The target is the LicR_1 protein from Enterobacteriaceae.

Target sequence: MISTARIGEKDKPVIMIAPFPTDYQLEQIGKLVLVDRTRPWMLDKYFDASHFRIVEGEIDQQTLFKTLCDQLHEEGFVDAAFLDSVIEREAIVSTLLGDGIALPHALGLLAKKTVVYTVLAPQGIAWGDETAHVIFLLAISKSEYEEAMAIYDIFVTFLRERAMTRLCACQNFTQFKTVAMECVSRF

Starting nanobody, numbered sequentially along the chain: QVQLVESGGGLVQPGGSLRLSCAASGFTFSLYTMGWFRQDPGKEREFVAALMVGDGITAYADSVKGRFTISRDNAKNTLYLQMNNPKPEDTAVYYCARGKGDLFGPSEIFYDYWGQGTQVTVSS

Folding the sequences together gives this model.
């Protein structure tokens, strides 16, 4: 039985390249579209200028943690116990991933709302026996845990691109976001 | 000293089953994410499965999802990988890995200690 939709009629749907794509072909198209947008979308959603600092001069890790966590507490992202949990988590094993990039966070999923607080430290911050230059304080809500896995993939991408020097040279959030977006768009 | 010792590898037929074990010592096992990776000769290690501390959240490589199950027994300090319906493509050396604390994900970057590996061979 033939039935071919006539191509080009104004009341017909858009022509399909393949007459009958399989479920597998449709799934592959869907994966390509979602993968291409996941990392840029997560950057837009969880990274913001109001949670971004450049630290000039020397600051120690505990002072940094207090500064960031106090702001997040005042803004309603976390409760008062969050700071001590971040300190306790870091003491178990360093959250420095390599290339001067660290991911401090609380034990468990303690945040009321998910956010990433970005800190650039050109002079470095002592981090155990190493030095951190790009710090991402993670406040992750239990209700957003699976989405947070995409946030971790952004940081893996920064390590693969060896992006610390480029990120740390940024002078403001707009430059940071431009460099970060370039890194995640390559993968 | 942190030690991870895999066991339970061997020859298995397609459609059969095999359970890998990883005995952990030298750290507080229940505080750490644990994972399984595998490696073909001459290739980079690839992610198989991970089990997060706390709520028992798991992640699997697409190639093993629905066939393999990661689990742990904190009282025995032991991580497991149940391999059901293995395929010849699952032939590899399987490595147990300890996470950097509770960090969780498929990248080797999130893991700081590795076992010696156990060979799994799936006959064709």

All structures and binding outcomes here are computed predictions, and none comes from an experiment.

## Candidate 1: Tyr32→Phe/Met52→Trp

In the binder's CDR1, Tyr32 rests against target Ile92, while Met52 in CDR2 has no consistent partner. Mutating both gives a predicted gain, and this becomes the parent sequence. Phe32 keeps the Ile92 contact, so the hydroxyl seems dispensable. Trp52 reaches target Gly108 and Leu109, and that added packing may explain the improvement.

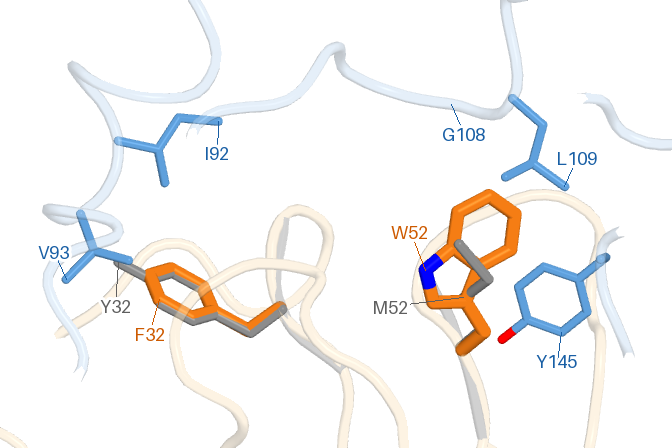
Tyr32→Phe/Met52→Trp near target Ile92, Gly108 and Leu109, with the old binder laid onto the new pose, old side chains gray, new ones orange and target residues blue. Each close-up shows one of several predicted models, with close polar atoms joined by dashes; the text counts only contacts that most of the models share.

## Candidate 2: Ile57→Arg/Lys100→Phe

Ile57 in CDR2 packs against target Tyr145, and Lys100 in CDR3 makes a backbone hydrogen bond to target Arg89. Predicted binding is much weaker, with no reliable placement of the binder. Arginine may suit a nonpolar contact poorly, or the rigid phenyl ring may crowd CDR3.

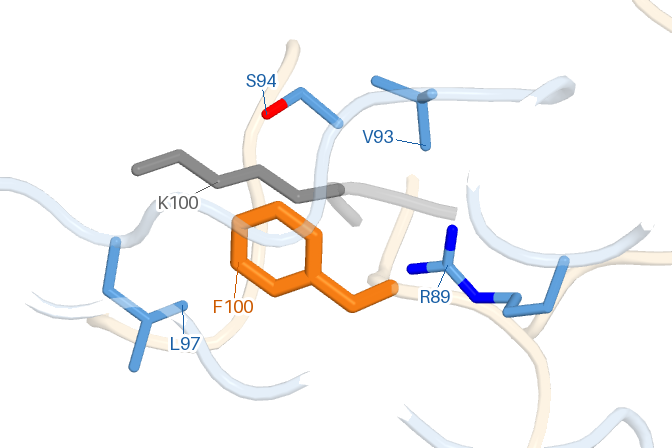
Lys100→Phe beside target Arg89, Val93 and Leu97.

## Candidate 3: Phe32→Thr/Ala59→Met

Phe32 covers target Ile92, and Ala59 in CDR2 just grazes target Met149. The candidate underperforms badly in silico and yields no trustworthy pose. Threonine offers Ile92 far less hydrophobic surface, and methionine may not fit where alanine does.

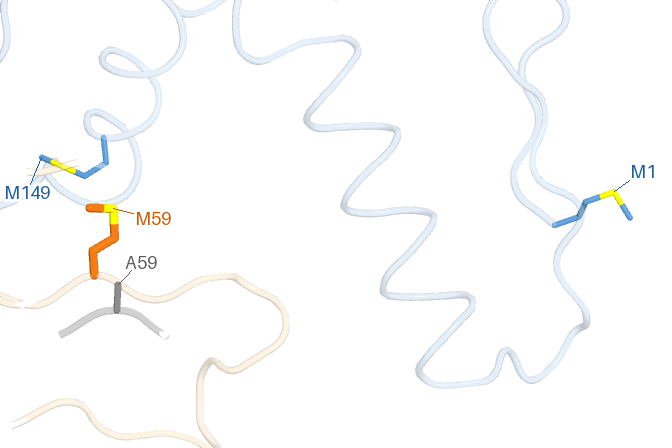
Ala59→Met with target Met1 and Met149.

## Candidate 4: Asp55→Glu/Asp102→Gly

Asp55 in CDR2 forms a salt bridge with target Lys142. Asp102 in CDR3 packs against target Arg89, forms a salt bridge with it and hydrogen-bonds to target His105. The result is a large predicted loss, with the binding mode unresolved. Glutamate retains its charge, so the likelier cause is Gly102, which removes a polar anchor and loosens the loop.

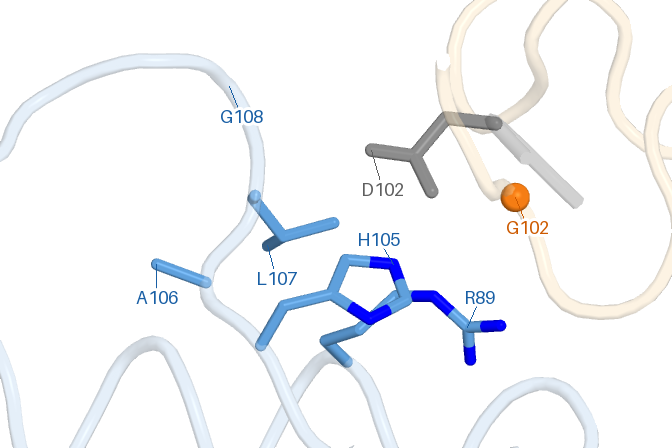
Asp102→Gly near target Arg89 and His105.

## Candidate 5: Leu103→Lys/Phe104→Arg

In CDR3, the binder's Leu103 lies against target His105, and Phe104 against target Tyr145 and Met149. This pair falls far below the parent sequence in silico, and no convincing complex emerges. Burying two positive charges on a largely nonpolar surface is probably too costly.

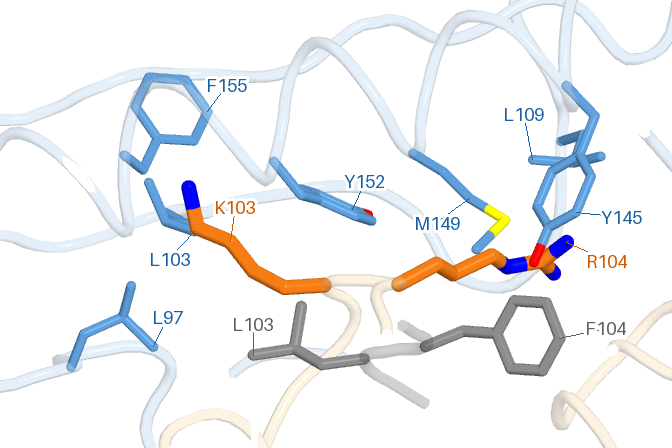
Leu103→Lys/Phe104→Arg laid onto the parent pose, near target Leu97, Tyr145, Met149 and Tyr152.

## Candidate 6: Lys100→Leu/Asp102→Gly

Both original residues engage target Arg89, Lys100 through a backbone hydrogen bond and Asp102 through a salt bridge, and Asp102 also bonds to target His105. Predicted binding drops sharply, leaving the pose uncertain. Leucine could still make a backbone bond, so suspicion again falls on the missing carboxylate.

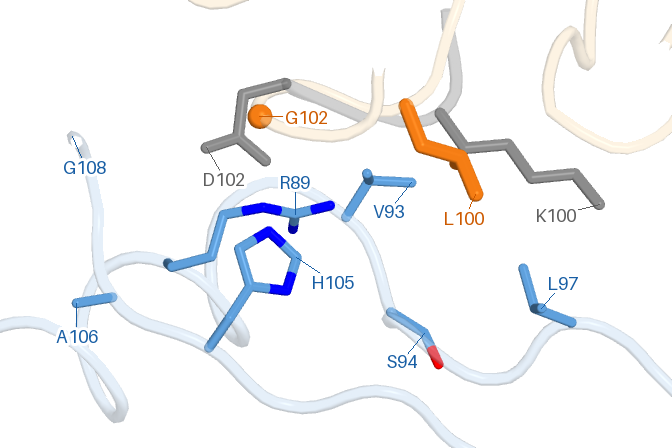
Lys100→Leu/Asp102→Gly laid onto the parent pose, beside target Arg89, Leu97 and His105.

## Candidate 7: Phe32→Leu/Phe104→Trp

Phe32 contacts target Ile92, and Phe104 contacts target Tyr145 and Met149. A large predicted loss follows, without a dependable pose. Both replacements are hydrophobic, so shape probably matters: leucine lacks the flat ring, and tryptophan may be too bulky.

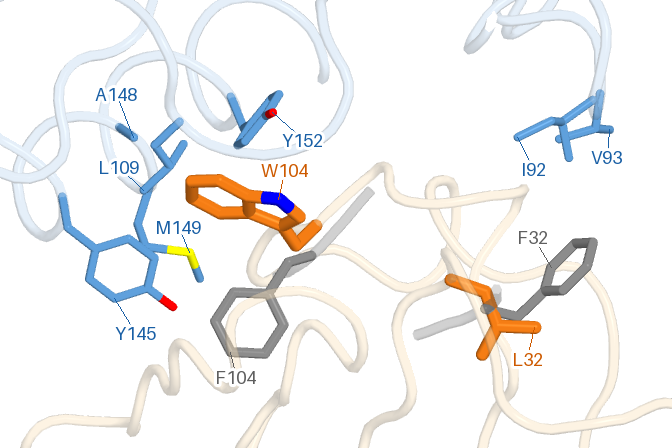
Phe32→Leu/Phe104→Trp among target Ile92, Tyr145 and Met149.

## Candidate 8: Trp52→Asn/Lys100→Leu

Trp52 leans on target Gly108 and Leu109, while Lys100 has its backbone bond to target Arg89. The candidate underperforms in silico. Leu100 preserves that bond, but Asn52 finds no lasting contact. The binder shifts, so that its Leu31 meets target Ile92 while Ile57 and Phe104 both leave target Tyr145. The lost packing plausibly outweighs the new contact.

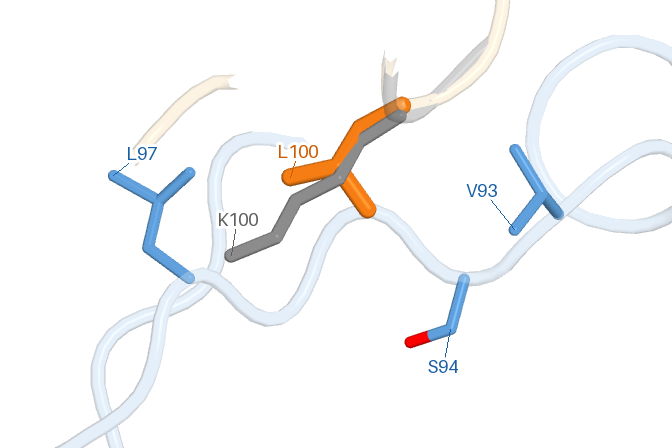
Lys100→Leu near target Val93, Ser94 and Leu97, with the old binder laid onto the new pose.

## Candidate 9: Lys100→Gly/Ile109→Ala

Lys100 bonds through the backbone to target Arg89, and Ile109, further along CDR3, packs against target Leu159. Predicted binding is far weaker, and the binder has no well-defined position. Alanine is probably too short to reach Leu159, and glycine may make the loop too flexible.

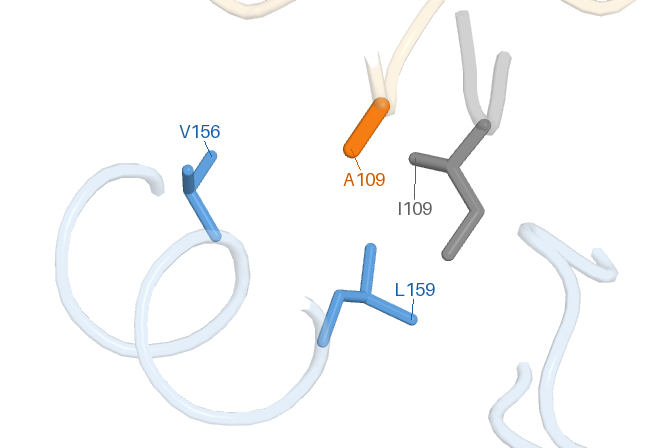
Ile109→Ala opposite target Val156 and Leu159.

## Candidate 10: Asp55→Gly/Asp102→Asn

Asp55 pairs with target Lys142, and Asp102 with target Arg89 and His105. Neutralizing both brings a large predicted loss. In a shifted pose, Gly55 has no stable contact, while Asn102 hydrogen-bonds to target Arg89, His105 and the backbone of Ala106 and Leu107. Extra neutral hydrogen bonds apparently cannot make up for the lost salt bridges.

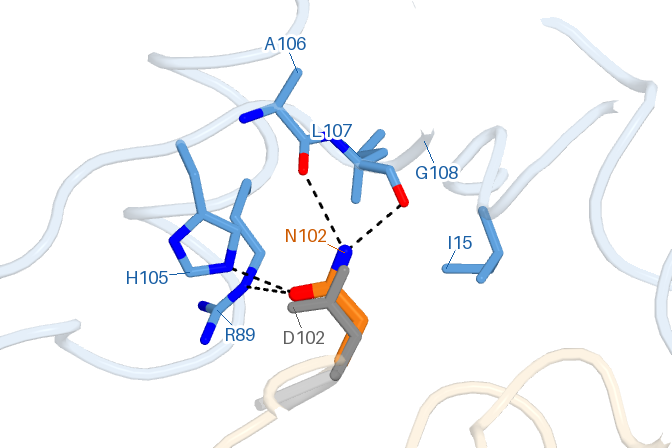
Asp102→Asn with target Arg89, His105, Ala106 and Leu107, the old binder laid onto the new pose.

## Candidate 11: Asp55→Ser/Leu103→Arg

Asp55 has its salt bridge to target Lys142, and the binder's Leu103 sits against target His105. In silico the candidate underperforms by a wide margin, with no credible pose. Serine gives up the charge pairing, and arginine brings a positive charge toward nonpolar residues and target Arg89. Either could be responsible.

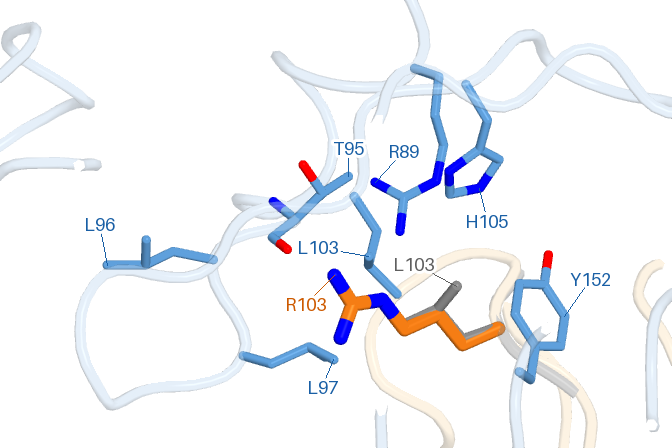
Leu103→Arg laid onto the parent pose, among target Arg89, Leu97, His105 and Tyr152.

## Candidate 12: Trp52→Arg/Leu103→Phe

Trp52 packs against target Gly108 and Leu109, and the binder's Leu103 against target His105. The candidate outperforms the parent sequence in silico and replaces it, carrying Phe32, Arg52 and Phe103 forward. Phe103 contacts target Thr95, Leu97, Leu103, His105 and Tyr152, and binder Leu31 picks up target Ile92. Arg52 only brushes target Tyr145. The phenyl ring filling a pocket is the likeliest explanation, although the two mutations are not tested separately.

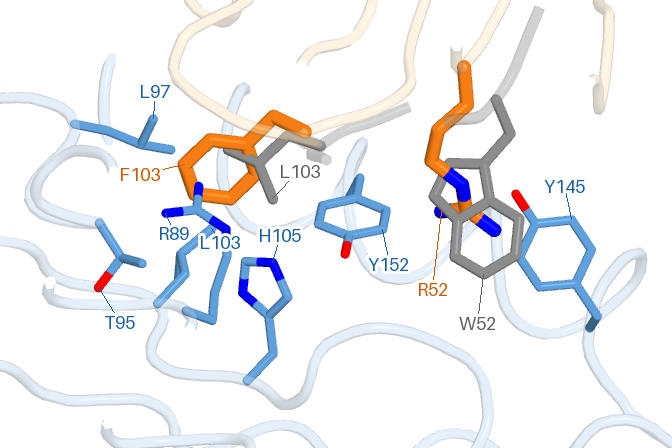
Trp52→Arg/Leu103→Phe with target Thr95, Leu97, Leu103, His105, Tyr145 and Tyr152.

## Candidate 13: Ile57→Met/Gly101→Asp

Ile57 rests on target Tyr145, and Gly101 in CDR3 lightly touches target Arg89 and Val93. Predicted binding is much weaker than for the new parent sequence. The binder adopts a different pose, with Asp101 packing against and hydrogen-bonding to target Tyr152, and Met57 skimming target Val93. The original arrangement may have no room for a side chain at 101.

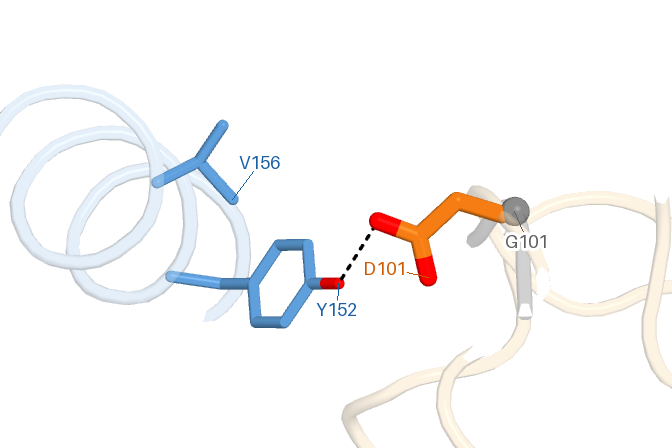
Gly101→Asp near target Tyr152 and Val156, with the old binder laid onto the new pose.

## Candidate 14: Asp102→Leu/Phe103→Tyr

Asp102 holds target Arg89 and His105, and Phe103 occupies the neighboring pocket. These mutations produce a large predicted loss. The binder docks differently, with Leu102 against target Val156 and Tyr103 against target Tyr152, to which it also makes a backbone hydrogen bond. Leucine cannot replace the polar anchor, which may be enough to explain the move, so the effect of tyrosine's hydroxyl remains unclear.

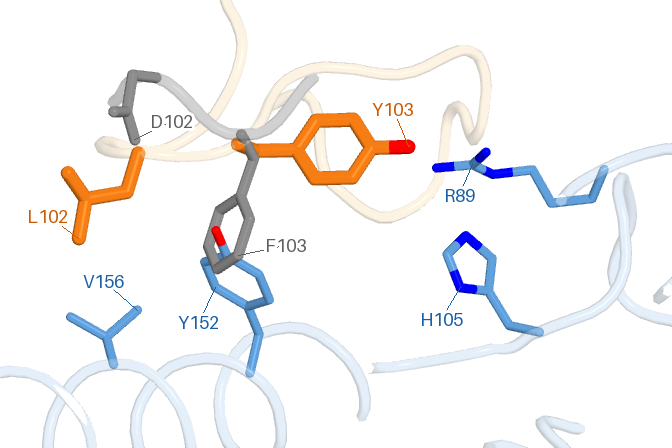
Asp102→Leu/Phe103→Tyr with target Arg89, His105, Tyr152 and Val156, the old binder laid onto the new pose.

## Candidate 15: Lys100→Leu/Ile109→Trp

Lys100 makes the backbone bond to target Arg89, and Ile109 spans target Leu97 and Leu159. The candidate fares far worse in silico. Leu100 keeps the bond, but the pose shifts and Trp109 retains only Leu159. The indole may be too large to settle between the two leucines, though losing the lysine could also contribute.

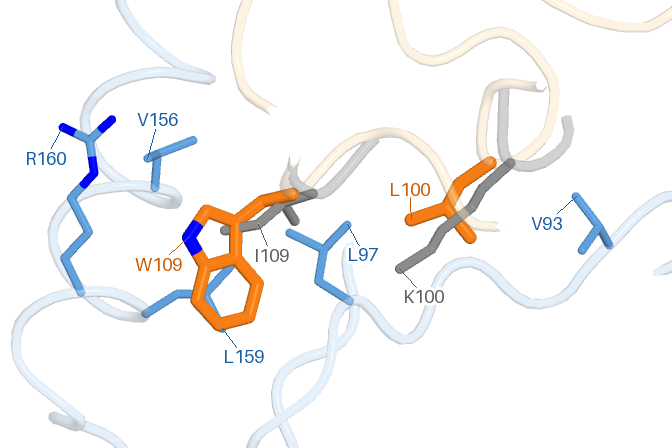
Lys100→Leu/Ile109→Trp near target Val93, Leu97 and Leu159.

## Candidate 16: Asp102→Asn/Phe103→Leu

Asp102 pairs with target Arg89 and His105, while Phe103 fills the pocket between target Leu97, His105 and Tyr152. Predicted binding weakens greatly. The pose shifts, bringing Arg52 against target Tyr145. Asn102 hydrogen-bonds to target Arg89, His105 and the Leu107 backbone, and binder Leu103 reaches only target His105 and Tyr152. A lost salt bridge and an underfilled pocket probably both matter.

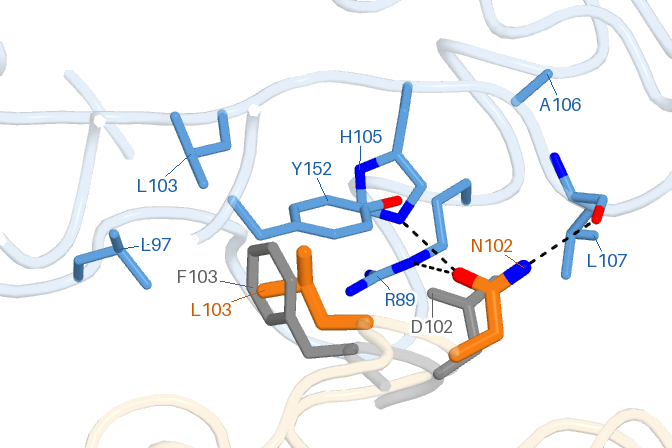
Asp102→Asn/Phe103→Leu among target Arg89, Leu97, His105, Leu107 and Tyr152.

## Candidate 17: Gly101→Val/Phe103→Gln

Gly101 passes close to target Arg89 and Val93, and Phe103 sits in its pocket. The outcome is a large predicted loss, with no reliable pose. Branched valine may obstruct the loop, and polar glutamine is a poor substitute for a buried ring.

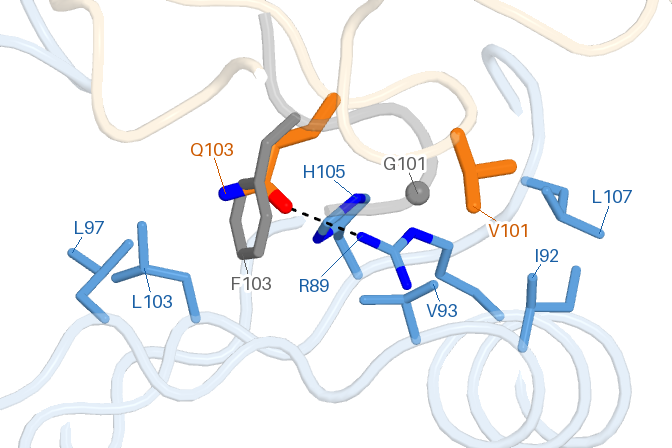
Gly101→Val/Phe103→Gln near target Arg89, Val93, Leu97 and His105.

## The best design and what the target favors

Candidate 12 is the best overall, differing from the start by Tyr32→Phe/Met52→Arg/Leu103→Phe. Its predicted binding is much stronger than the starting nanobody's, and its interface is modelled with moderate confidence.

Best sequence: QVQLVESGGGLVQPGGSLRLSCAASGFTFSLFTMGWFRQDPGKEREFVAALRVGDGITAYADSVKGRFTISRDNAKNTLYLQMNNPKPEDTAVYYCARGKGDFFGPSEIFYDYWGQGTQVTVSS

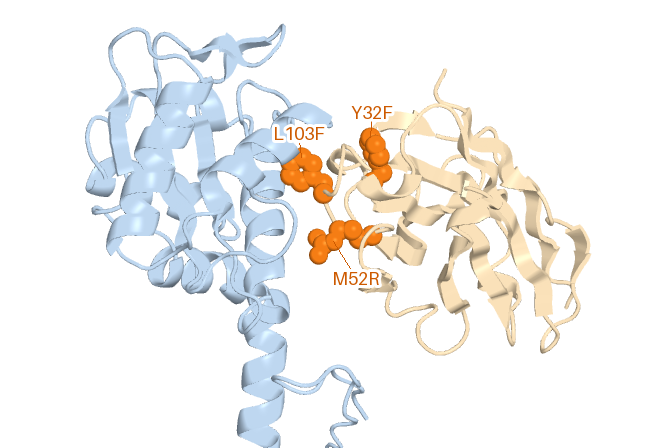
The whole final complex, with the target pale blue, the binder pale orange and side chains that differ from the start as orange spheres.

The predictions favor an interface carried mainly by CDR3, with a charged anchor beside a hydrophobic patch. That means aspartate at binder position 102 for target Arg89 and His105, and phenylalanine at 103 for the pocket of target Thr95, Leu97, Leu103, His105 and Tyr152. Binder Phe104 covers target Met149, and a medium-sized aliphatic residue, Ile109, spans target Leu97 and Leu159. Binder Ser107 and Phe110, never mutated here, both meet target Val156, with Phe110 also touching Leu97 and Tyr152.

Around this core, the models favor binder Leu31 and an aromatic residue at 32 against target Ile92, and Ile57 against target Tyr145. Position 52 accepts quite different large side chains. Lys100 and Gly101 are best retained, as is Asp55, although its salt bridge is absent from the best model.

The changes to avoid are removing the charge at 102, putting charged or strongly polar residues at 103 or 104, adding a side chain at 101, and greatly resizing 109. Because every candidate pairs two mutations, these preferences for individual positions remain inferences.